# Shaping an antibody interface against ClpS

A tryptophan at the end of a helix, its broad indole ring flanked by a glutamine and a histidine, is the landmark of this site on bacterial ClpS, the adapter protein of the ATP-dependent Clp protease. The binder is an antibody Fv, numbered sequentially along each chain. All structures and outcomes here are computed predictions, with no affinity measurements behind them.

Target sequence: MIVAESTPRQKQSPQTAAQTQPAEAWRVVVLNDPVNRMSYVVMVLRRVFGFDEPRARQHMLQVHEQGRSIVWTGTREQAEAHLFSLHQWHLTAIIQADETS

Starting design: VH: EVQLLESGGGVVQPGGSLRLSCAASGFSYKTMFSNWVRQAPGRGLEWVSAIAKVGSFAYYADSVKGRFTISRDNSKNTLYLQMNSLRAEDTAVYYCAKRAFEKDEEFYARALAYWGQGTLVTVSS VL: DIVMTQSPLSLPVTPGEPASISCRSSQSLRTPGGNMILDWYLQKPGQSPQLLIYLASNTASGVPDRFSGSGSGTDFTLKISRVEAEDVGVYYCMQIFRAPITFGQGTRLEIK

Predicted structure:
């Protein structure tokens, strides 16, 4: 069972020099789900993230072929909002702190 | 057709506990994100909790965090709300509500299309 | 938290006349994909809430044509072109853009 936090946590913010010392990054990860069709996954990614069709399809194929795809990276607060959105669309998704796999 | 039926409401003293159930009937395998919404007598709607398809990932309103636990048994197609340390302000009709996804429509929204009839929880001394 | 503010809170209407209900959010409800994650619900006396409008402007199945929604960003409007007796109840706007999910205070529509 995948466990993820449901509330935002305060993190160091890159409000002034983001490119030189970025805050802790959080990944939004879509996981493979036997119920959702490929075309549905593409549609959701376009609506939630504004991806064009080729980019959404690339992520969908990663989910299908590799079991997961990192679809967004950024602040924890923003990752939480994206996760909520993906869950509303019934995708299986988690967030993770940006770490080496 | 999807139908939602809440149960488990009743009268309880402050500090007490109750577990609410929401049984779904019809085919709802595609609508996994599920919500509890409550309405105190004569008051507006207040969202309480939600649970995502991954059953360990849950959301709570600040007013109930740490006291209420949402859970789901997918094999029974049943949603639960365990309510502990109940307070007078928790008195309300509790609804379960779900987004339904009946077909592959790209424009299906997050909206709560299905609501149960509600179950009354009264917390009084 | 995103605060949802409705106006008016009480709306007496003569049958056959139009009605308009405003909803404002404290933050934009627009996704990067362009959707407005704002819904409208009606709770008729003694009933559970029912969905009227989703994504700010789309009427739900079975909802009469006299209901329409509009708006973007932070400002949204529900309109009833000709109020009928069965429209009596409390109207709520709701955002499901981010947790916690929040509702407006409700607008009670009454026949005067």
């Amino acid at each position: 069972m995948i466990v993820a936090e449901s509330t935002p946590r305060q993190k160091q913010s890159p409000q002034t020099a983001a490119q030189t010392q970025p805050a802790e990054a959080w990944r939004v990860v879509v996981l493979n789900d036997p119920v959702n069709r490929m075309s549905y996954v593409v549609m959701v990614l376009r609506r939630v993230f504004g991806f064009d069709e080729p980019r959404a399809r690339q992520h969908m194929l990663q989910v299908h072929e590799q079991g997961r795809s990192i679809v967004w990276t950024g602040t924890r607060e923003q990752a939480e909002a994206h996760l909520f959105s993906l869950h509303q669309w019934h995708l299986t998704a988690i967030i993770q702190a940006d770490e080496t796999s | 057709e999807v139908q939602l039926l809440e149960s488990g409401g009743g009268v309880v003293q402050p500090g007490g506990s109750l577990r609410l159930s929401c049984a779904a009937s019809g085919f709802s395998y595609k609508t996994m994100f599920s919500n509890w919404v409550r309405q105190a007598p004569g008051r507006g709607l207040e969202w309480v909790s939600a649970i995502a398809k991954v059953g360990s990932f849950a959301y709570y309103a600040d007013s109930v965090k740490g006291r209420f636990t949402i859970s789901r048994d997918n094999s029974k197609n049943t949603l639960y709300l365990q309510m502990n340390s109940l307070r007078a302000e928790d008195t309300a009709v509790y609804y379960c509500a779900k987004r339904a996804f009946e077909k592959d429509e790209e424009f299906y929204a997050r909206a709560l299309a299905y609501w149960g009839q509600g179950t009354l929880v009264t917390v009084s001394s | 938290d995103i605060v949802m503010t409705q106006s008016p809170l009480s709306l007496p209407v003569t049958p056959g006349e139009p009605a308009s209900i405003s909803c404002r959010s404290s933050q934009s409800l627009r996704t990067p994909g362009g959707n407005m994650i704002l819904d409208w619900y009606l709770q008729k006396p003694g009933q559970s809430p029912q969905l009227l409008i989703y994504l700010a402007s789309n009427t739900a199945s079975g909802v009469p044509d006299r209901f329409s929604g509009s708006g973007s960003g932070t400002d949204f409007t529900l309109k009833i072109s000709r109020v009928e007796a069965e429209d009596v109840g409390v109207y709520y706007c709701m955002q499901i853009f981010r947790a916690p999910i929040t509702f407006g205070q409700g607008t009670r529509l009454e026949i005067k």

Initially, heavy-chain CDR-H1 and CDR-H2 cover the target helix bearing F84 and H87 and the loop beyond it, while CDR-H3 meets target W89 and Y40. The light chain reaches target F84 and R47. Each round mutates the baseline, the best design so far, and is judged against it.

## Round 1

Heavy-chain E106D and F107L leave predicted affinity essentially unchanged. Neither CDR-H3 position touches the target steadily before or after, which probably explains why smaller side chains of similar character are tolerated. The baseline stands.

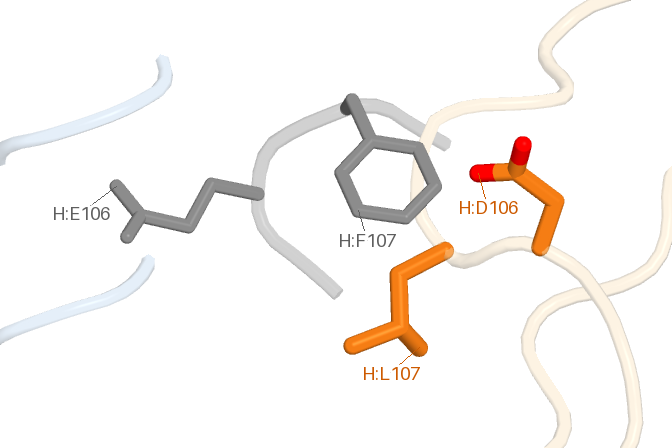
Heavy-chain E106D and F107L, with old side chains gray and new ones orange; target residues, blue in other close-ups, are too distant to appear. Throughout, dashed lines are the polar contacts of just the one model drawn; the discussion ignores those that don't recur across predictions.

## Round 2

With heavy-chain Y59M and R110Q, the design underperforms in silico and is set aside. Heavy-chain Y59 normally rests against target F84 and hydrogen-bonds to H87, a pairing methionine cannot reproduce. Heavy-chain R110 contacts target S85, Q88 and W89. The mutant cannot be placed reliably, and either substitution could be responsible.

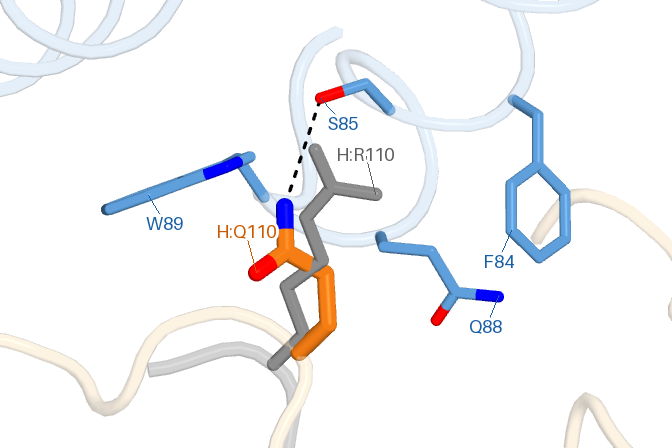
Heavy-chain R110Q beside target F84, S85, Q88 and W89.

## Round 3

Heavy-chain Y59R and D104Y are expected to reduce affinity and are dropped. The binding geometry is again uncertain. Since heavy-chain D104 has no stable contact to lose, suspicion falls on exchanging the tyrosine ring beside target F84 for a flexible, charged side chain.

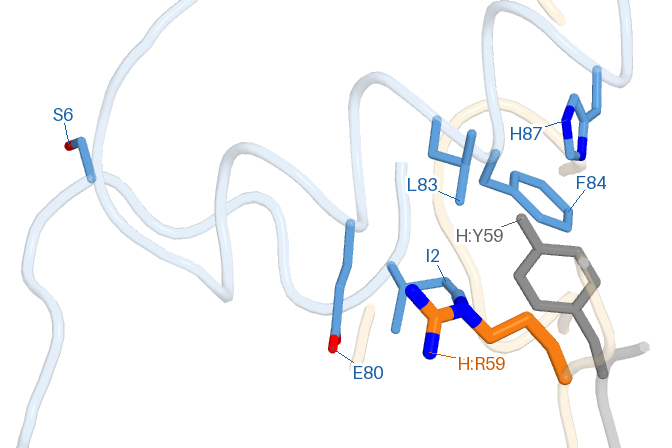
Heavy-chain Y59R near target L83, F84 and H87.

## Round 4

The variant carrying heavy-chain Y59H and E106W underperforms in silico, yields no dependable placement and is discarded. Histidine keeps a ring but lacks tyrosine's reach. Three different replacements now suggest that heavy-chain Y59 is suited to bridging target F84 and H87, although none is tested alone.

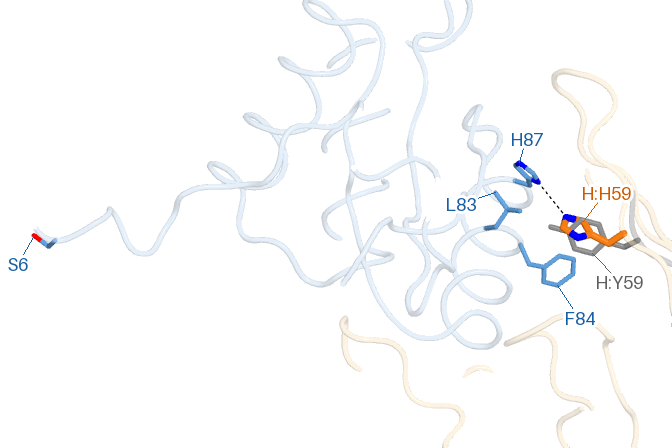
Heavy-chain Y59H near target L83, F84 and H87.

## Round 5

Heavy-chain K103Q and A109S are expected to enhance affinity, and both enter the baseline. Where the lysine has no lasting contact, glutamine hydrogen-bonds to target N36 and the R37 backbone and lies against Y40. Its neutral amide can both donate and accept hydrogen bonds, plausibly suiting this polar loop. Heavy-chain position 109 only grazes target W89 either way, so the contacts point toward the glutamine.

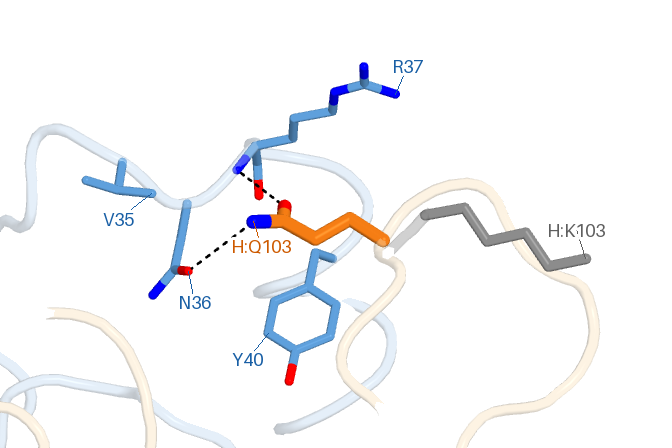
Heavy-chain K103Q with target V35, N36, R37 and Y40.

## Round 6

Light-chain G33A outperforms the baseline in silico and is kept. In CDR-L1, a backbone-to-backbone hydrogen bond with target R47 gives way to packing against that residue. This single mutation earns the credit, perhaps because the methyl group adds nonpolar contact while restraining a flexible loop.

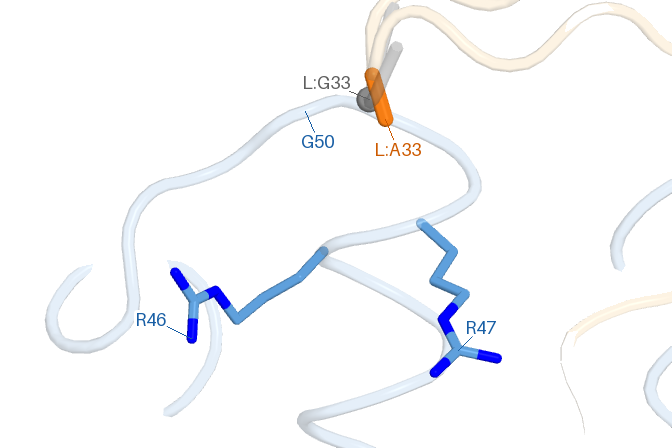
Light-chain G33A beside target R46, R47 and G50.

## Round 7

Combining heavy-chain F57Y and Y108P makes no appreciable difference in silico, so neither is adopted. The new tyrosine extends its contacts from target H87 to L83 and I94, and proline preserves the contact with target R47. Losses elsewhere, including the heavy-chain Q103 bond to target N36, may offset any gain.

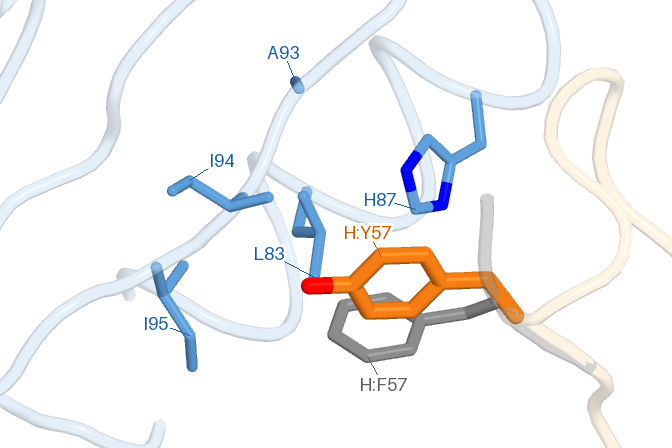
Heavy-chain F57Y among target L83, H87 and I94.

## Round 8

Predicted affinity falls with heavy-chain F57K and F107M, and the baseline holds. Lysine still touches target H87 but offers no flat aromatic face, while methionine merely brushes target W89. Heavy-chain Q103 also loses its hold on target N36, R37 and Y40, so the cost may extend beyond the mutated positions.

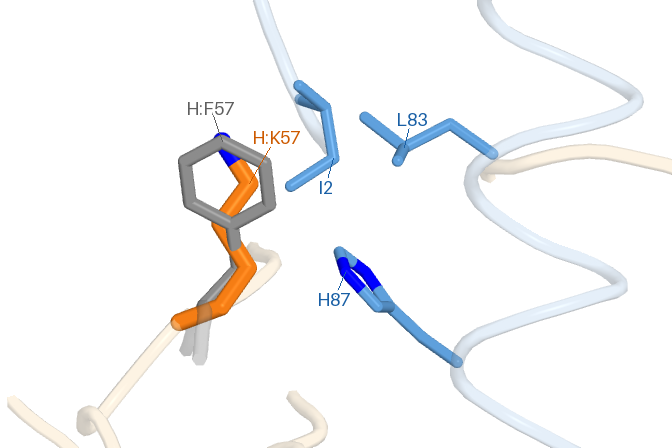
Heavy-chain F57K near target L83 and H87.

## Round 9

Heavy-chain A52S and F57D underperform by a wide margin in silico and are abandoned. Both original CDR-H2 residues lie against target H87, and the mutant has no trustworthy binding geometry. Replacing that nonpolar cover with a hydroxyl and a carboxylate probably makes burial costly, though their effects cannot be separated.

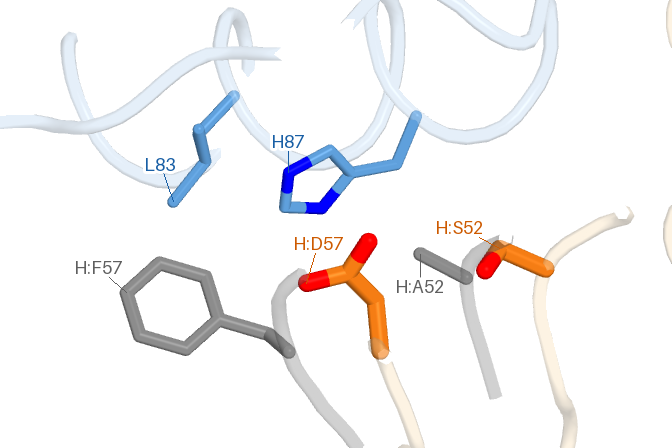
Heavy-chain A52S and F57D near target L83 and H87.

## Round 10

Together, heavy-chain R99P and light-chain I101L are expected to enhance affinity and become part of the baseline. Proline keeps the contact with target H90 but surrenders arginine's contact with W89 and its bond to the Q88 backbone. Heavy-chain R110 gains a hydrogen bond to target Q88, and leucine, like isoleucine, meets target F84. The contacts alone do not explain the improvement; a stiffer CDR-H3 base is one possibility.

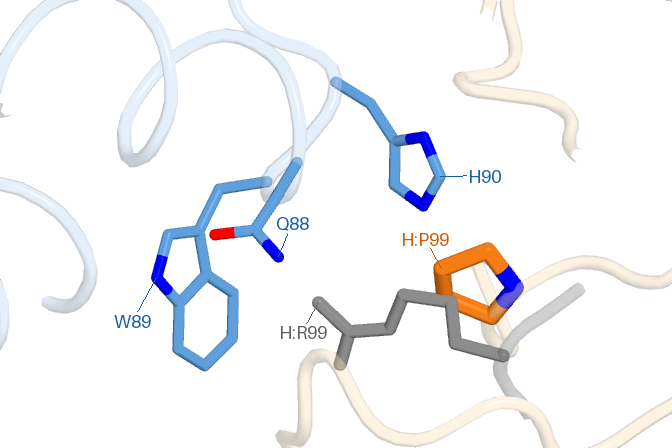
Heavy-chain R99P beside target Q88, W89 and H90.

## Round 11

Heavy-chain K53L and light-chain A33V are expected to reduce affinity sharply and are rejected. Leucine forfeits the lysine's salt bridge with target D33 and hydrogen bond to the H90 backbone, and the antibody shifts position. Valine still meets target R47, making the lost charge pair the likelier cause, although added bulk could contribute.

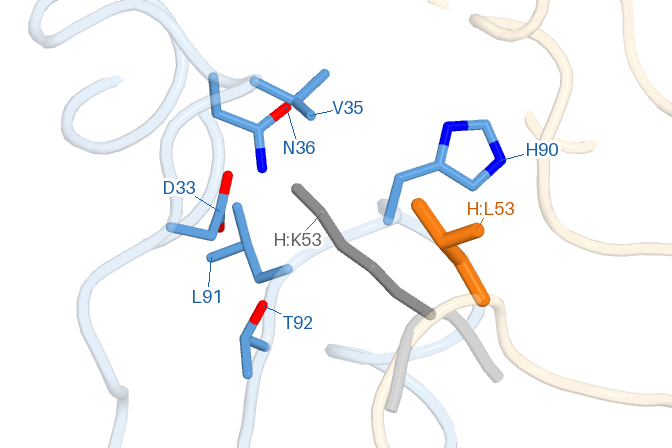
Heavy-chain K53L near target D33, H90 and T92.

## Round 12

The pairing of heavy-chain S109A and light-chain L55G is about level with the baseline in silico and is not retained. Alanine settles against target W89 and bonds to H90 through its backbone, while glycine gives up a marginal contact with target R47. Heavy-chain Y108 loses contacts with target M43 and R47. Tolerance of this reversion further suggests that glutamine drives the gain in round 5.

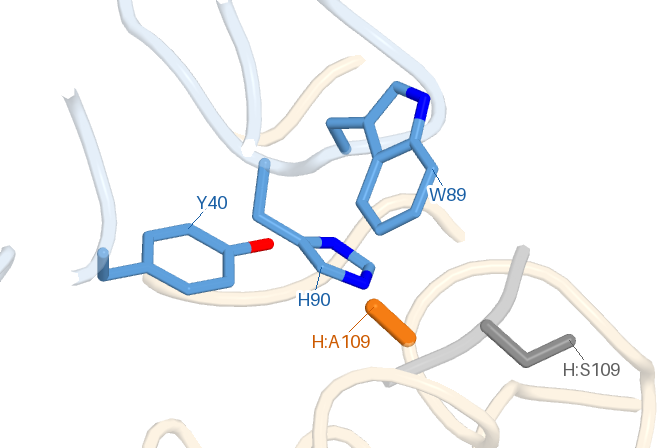
Heavy-chain S109A near target Y40, W89 and H90.

## Round 13

With heavy-chain A52G and light-chain T31A, expected affinity declines, leaving the baseline in place. Glycine removes the methyl group resting on target H87, whereas light-chain position 31 remains only loosely in touch with target R47. Despite contacts gained elsewhere, a gap beside the histidine plausibly accounts for the decline.

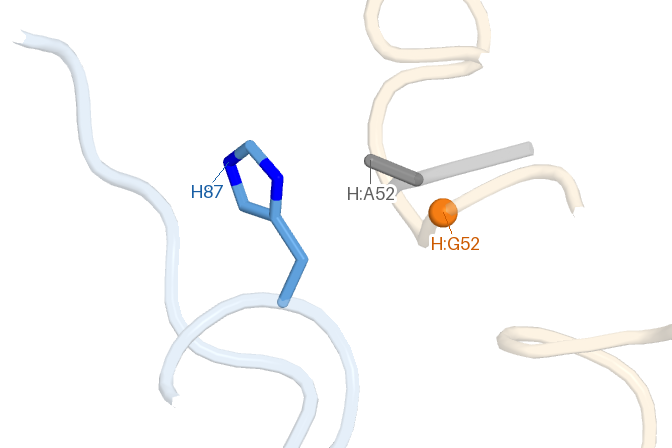
Heavy-chain A52G beside target H87.

## Round 14

The design bearing heavy-chain Y108P and light-chain T31D outperforms the baseline in silico and replaces it. Proline packs against target M43 and R47, giving up tyrosine's Y40 contact and backbone bond to R47. Light-chain P32 gains contact with target V48. Aspartate only skims target R47, though its charge may complement the arginine. Since the same proline brings no net gain in round 7, the benefit may depend on its partner or the changed background.

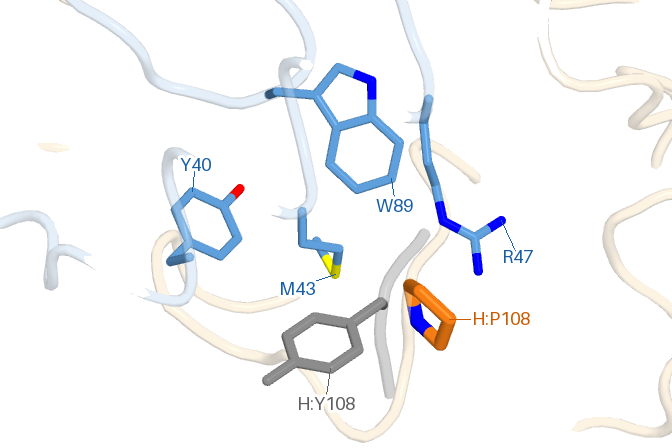
Heavy-chain Y108P among target Y40, M43, R47 and W89.

## Round 15

Heavy-chain F57Y, now alone, leaves expected affinity about the same and is not carried forward. Phenylalanine already covers target L83, H87 and I94. Tyrosine adds hydrogen bonds to target S6 and the I95 backbone, while heavy-chain A100 loses its backbone bond to target H90. The shared aromatic ring appears to matter more than the hydroxyl.

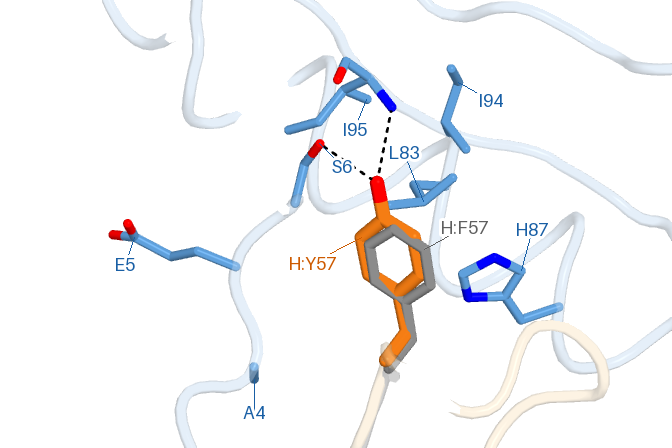
Heavy-chain F57Y with target S6, L83, H87, I94 and I95.

## Round 16

Light-chain N35R and A99V underperform in silico and are discarded. The new arginine brings positive charge close to target R47, which asparagine scarcely touches, while valine preserves the contact with target F84. Repulsion is a reasonable explanation, even with a new salt bridge between heavy-chain D104 and target R37.

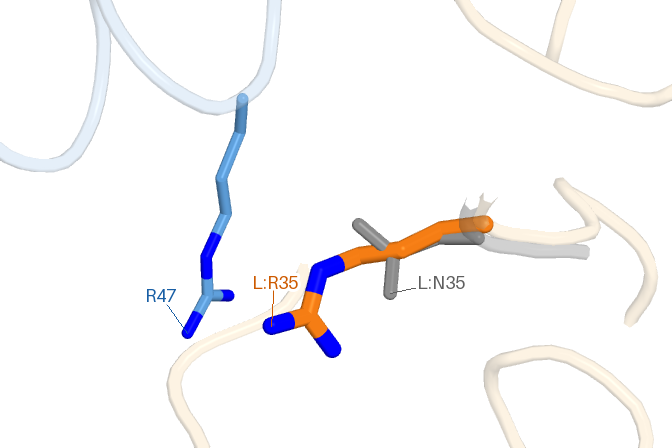
Light-chain N35R beside target R47.

## Round 17

Heavy-chain R110N and light-chain N35I produce no clear change in predicted affinity, and the baseline remains. Asparagine stays against target Q88 and W89 but loses arginine's hydrogen bonds to S85 and Q88. Isoleucine packs against target R47, which also gains a salt bridge with light-chain D31. These gains may balance the lost bonds and reduced contact with target H90.

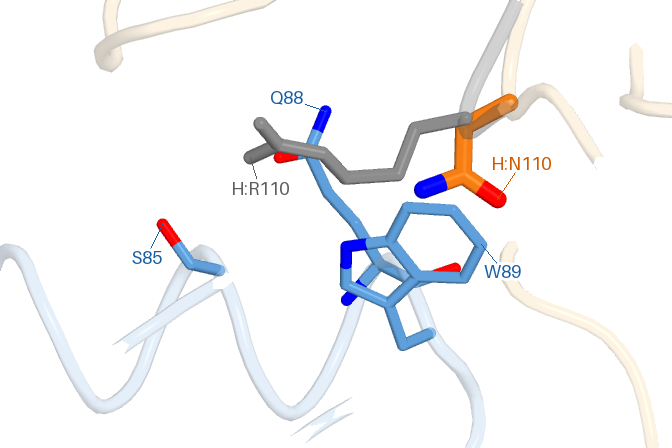
Heavy-chain R110N near target S85, Q88 and W89.

## What the target asks of a binder

The best design comes from round 14 and carries heavy-chain R99P, K103Q, Y108P and A109S with light-chain T31D, G33A and I101L. It far outperforms the starting design in silico, and its interface is predicted with confidence.

Final design: VH: EVQLLESGGGVVQPGGSLRLSCAASGFSYKTMFSNWVRQAPGRGLEWVSAIAKVGSFAYYADSVKGRFTISRDNSKNTLYLQMNSLRAEDTAVYYCAKPAFEQDEEFPSRALAYWGQGTLVTVSS VL: DIVMTQSPLSLPVTPGEPASISCRSSQSLRDPAGNMILDWYLQKPGQSPQLLIYLASNTASGVPDRFSGSGSGTDFTLKISRVEAEDVGVYYCMQIFRAPLTFGQGTRLEIK

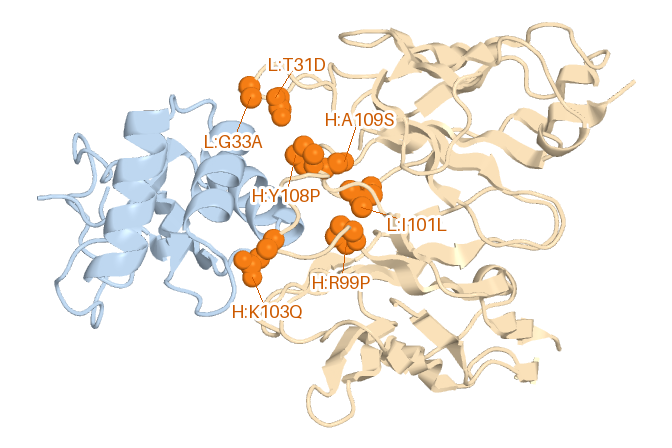
The final complex, with the target pale blue, the binder pale orange and side chains that differ from the start shown as orange spheres.

The predictions favor aromatic and nonpolar cover over target F84 and H87: tyrosine at heavy-chain 59, phenylalanine or tyrosine at 57, and alanine at 52, supported by heavy-chain F33 and light-chain A99 and L101. They also favor lysine at heavy-chain 53 opposite target D33, and glutamine at heavy-chain 103 along the target loop from V35 to R37. Heavy-chain R110 contacts target Q88 and W89, although asparagine is tolerated in one pairing, and prolines fit at heavy-chain 99 and 108. Around target R47, the preference is for compact packing from light-chain A33, possibly helped by a nearby acid.

The predictions disfavor charged or missing side chains against target H87, loss of the salt bridge to target D33, and positive charge beside target R47. Because most mutations are tested in pairs, these preferences remain largely inferences.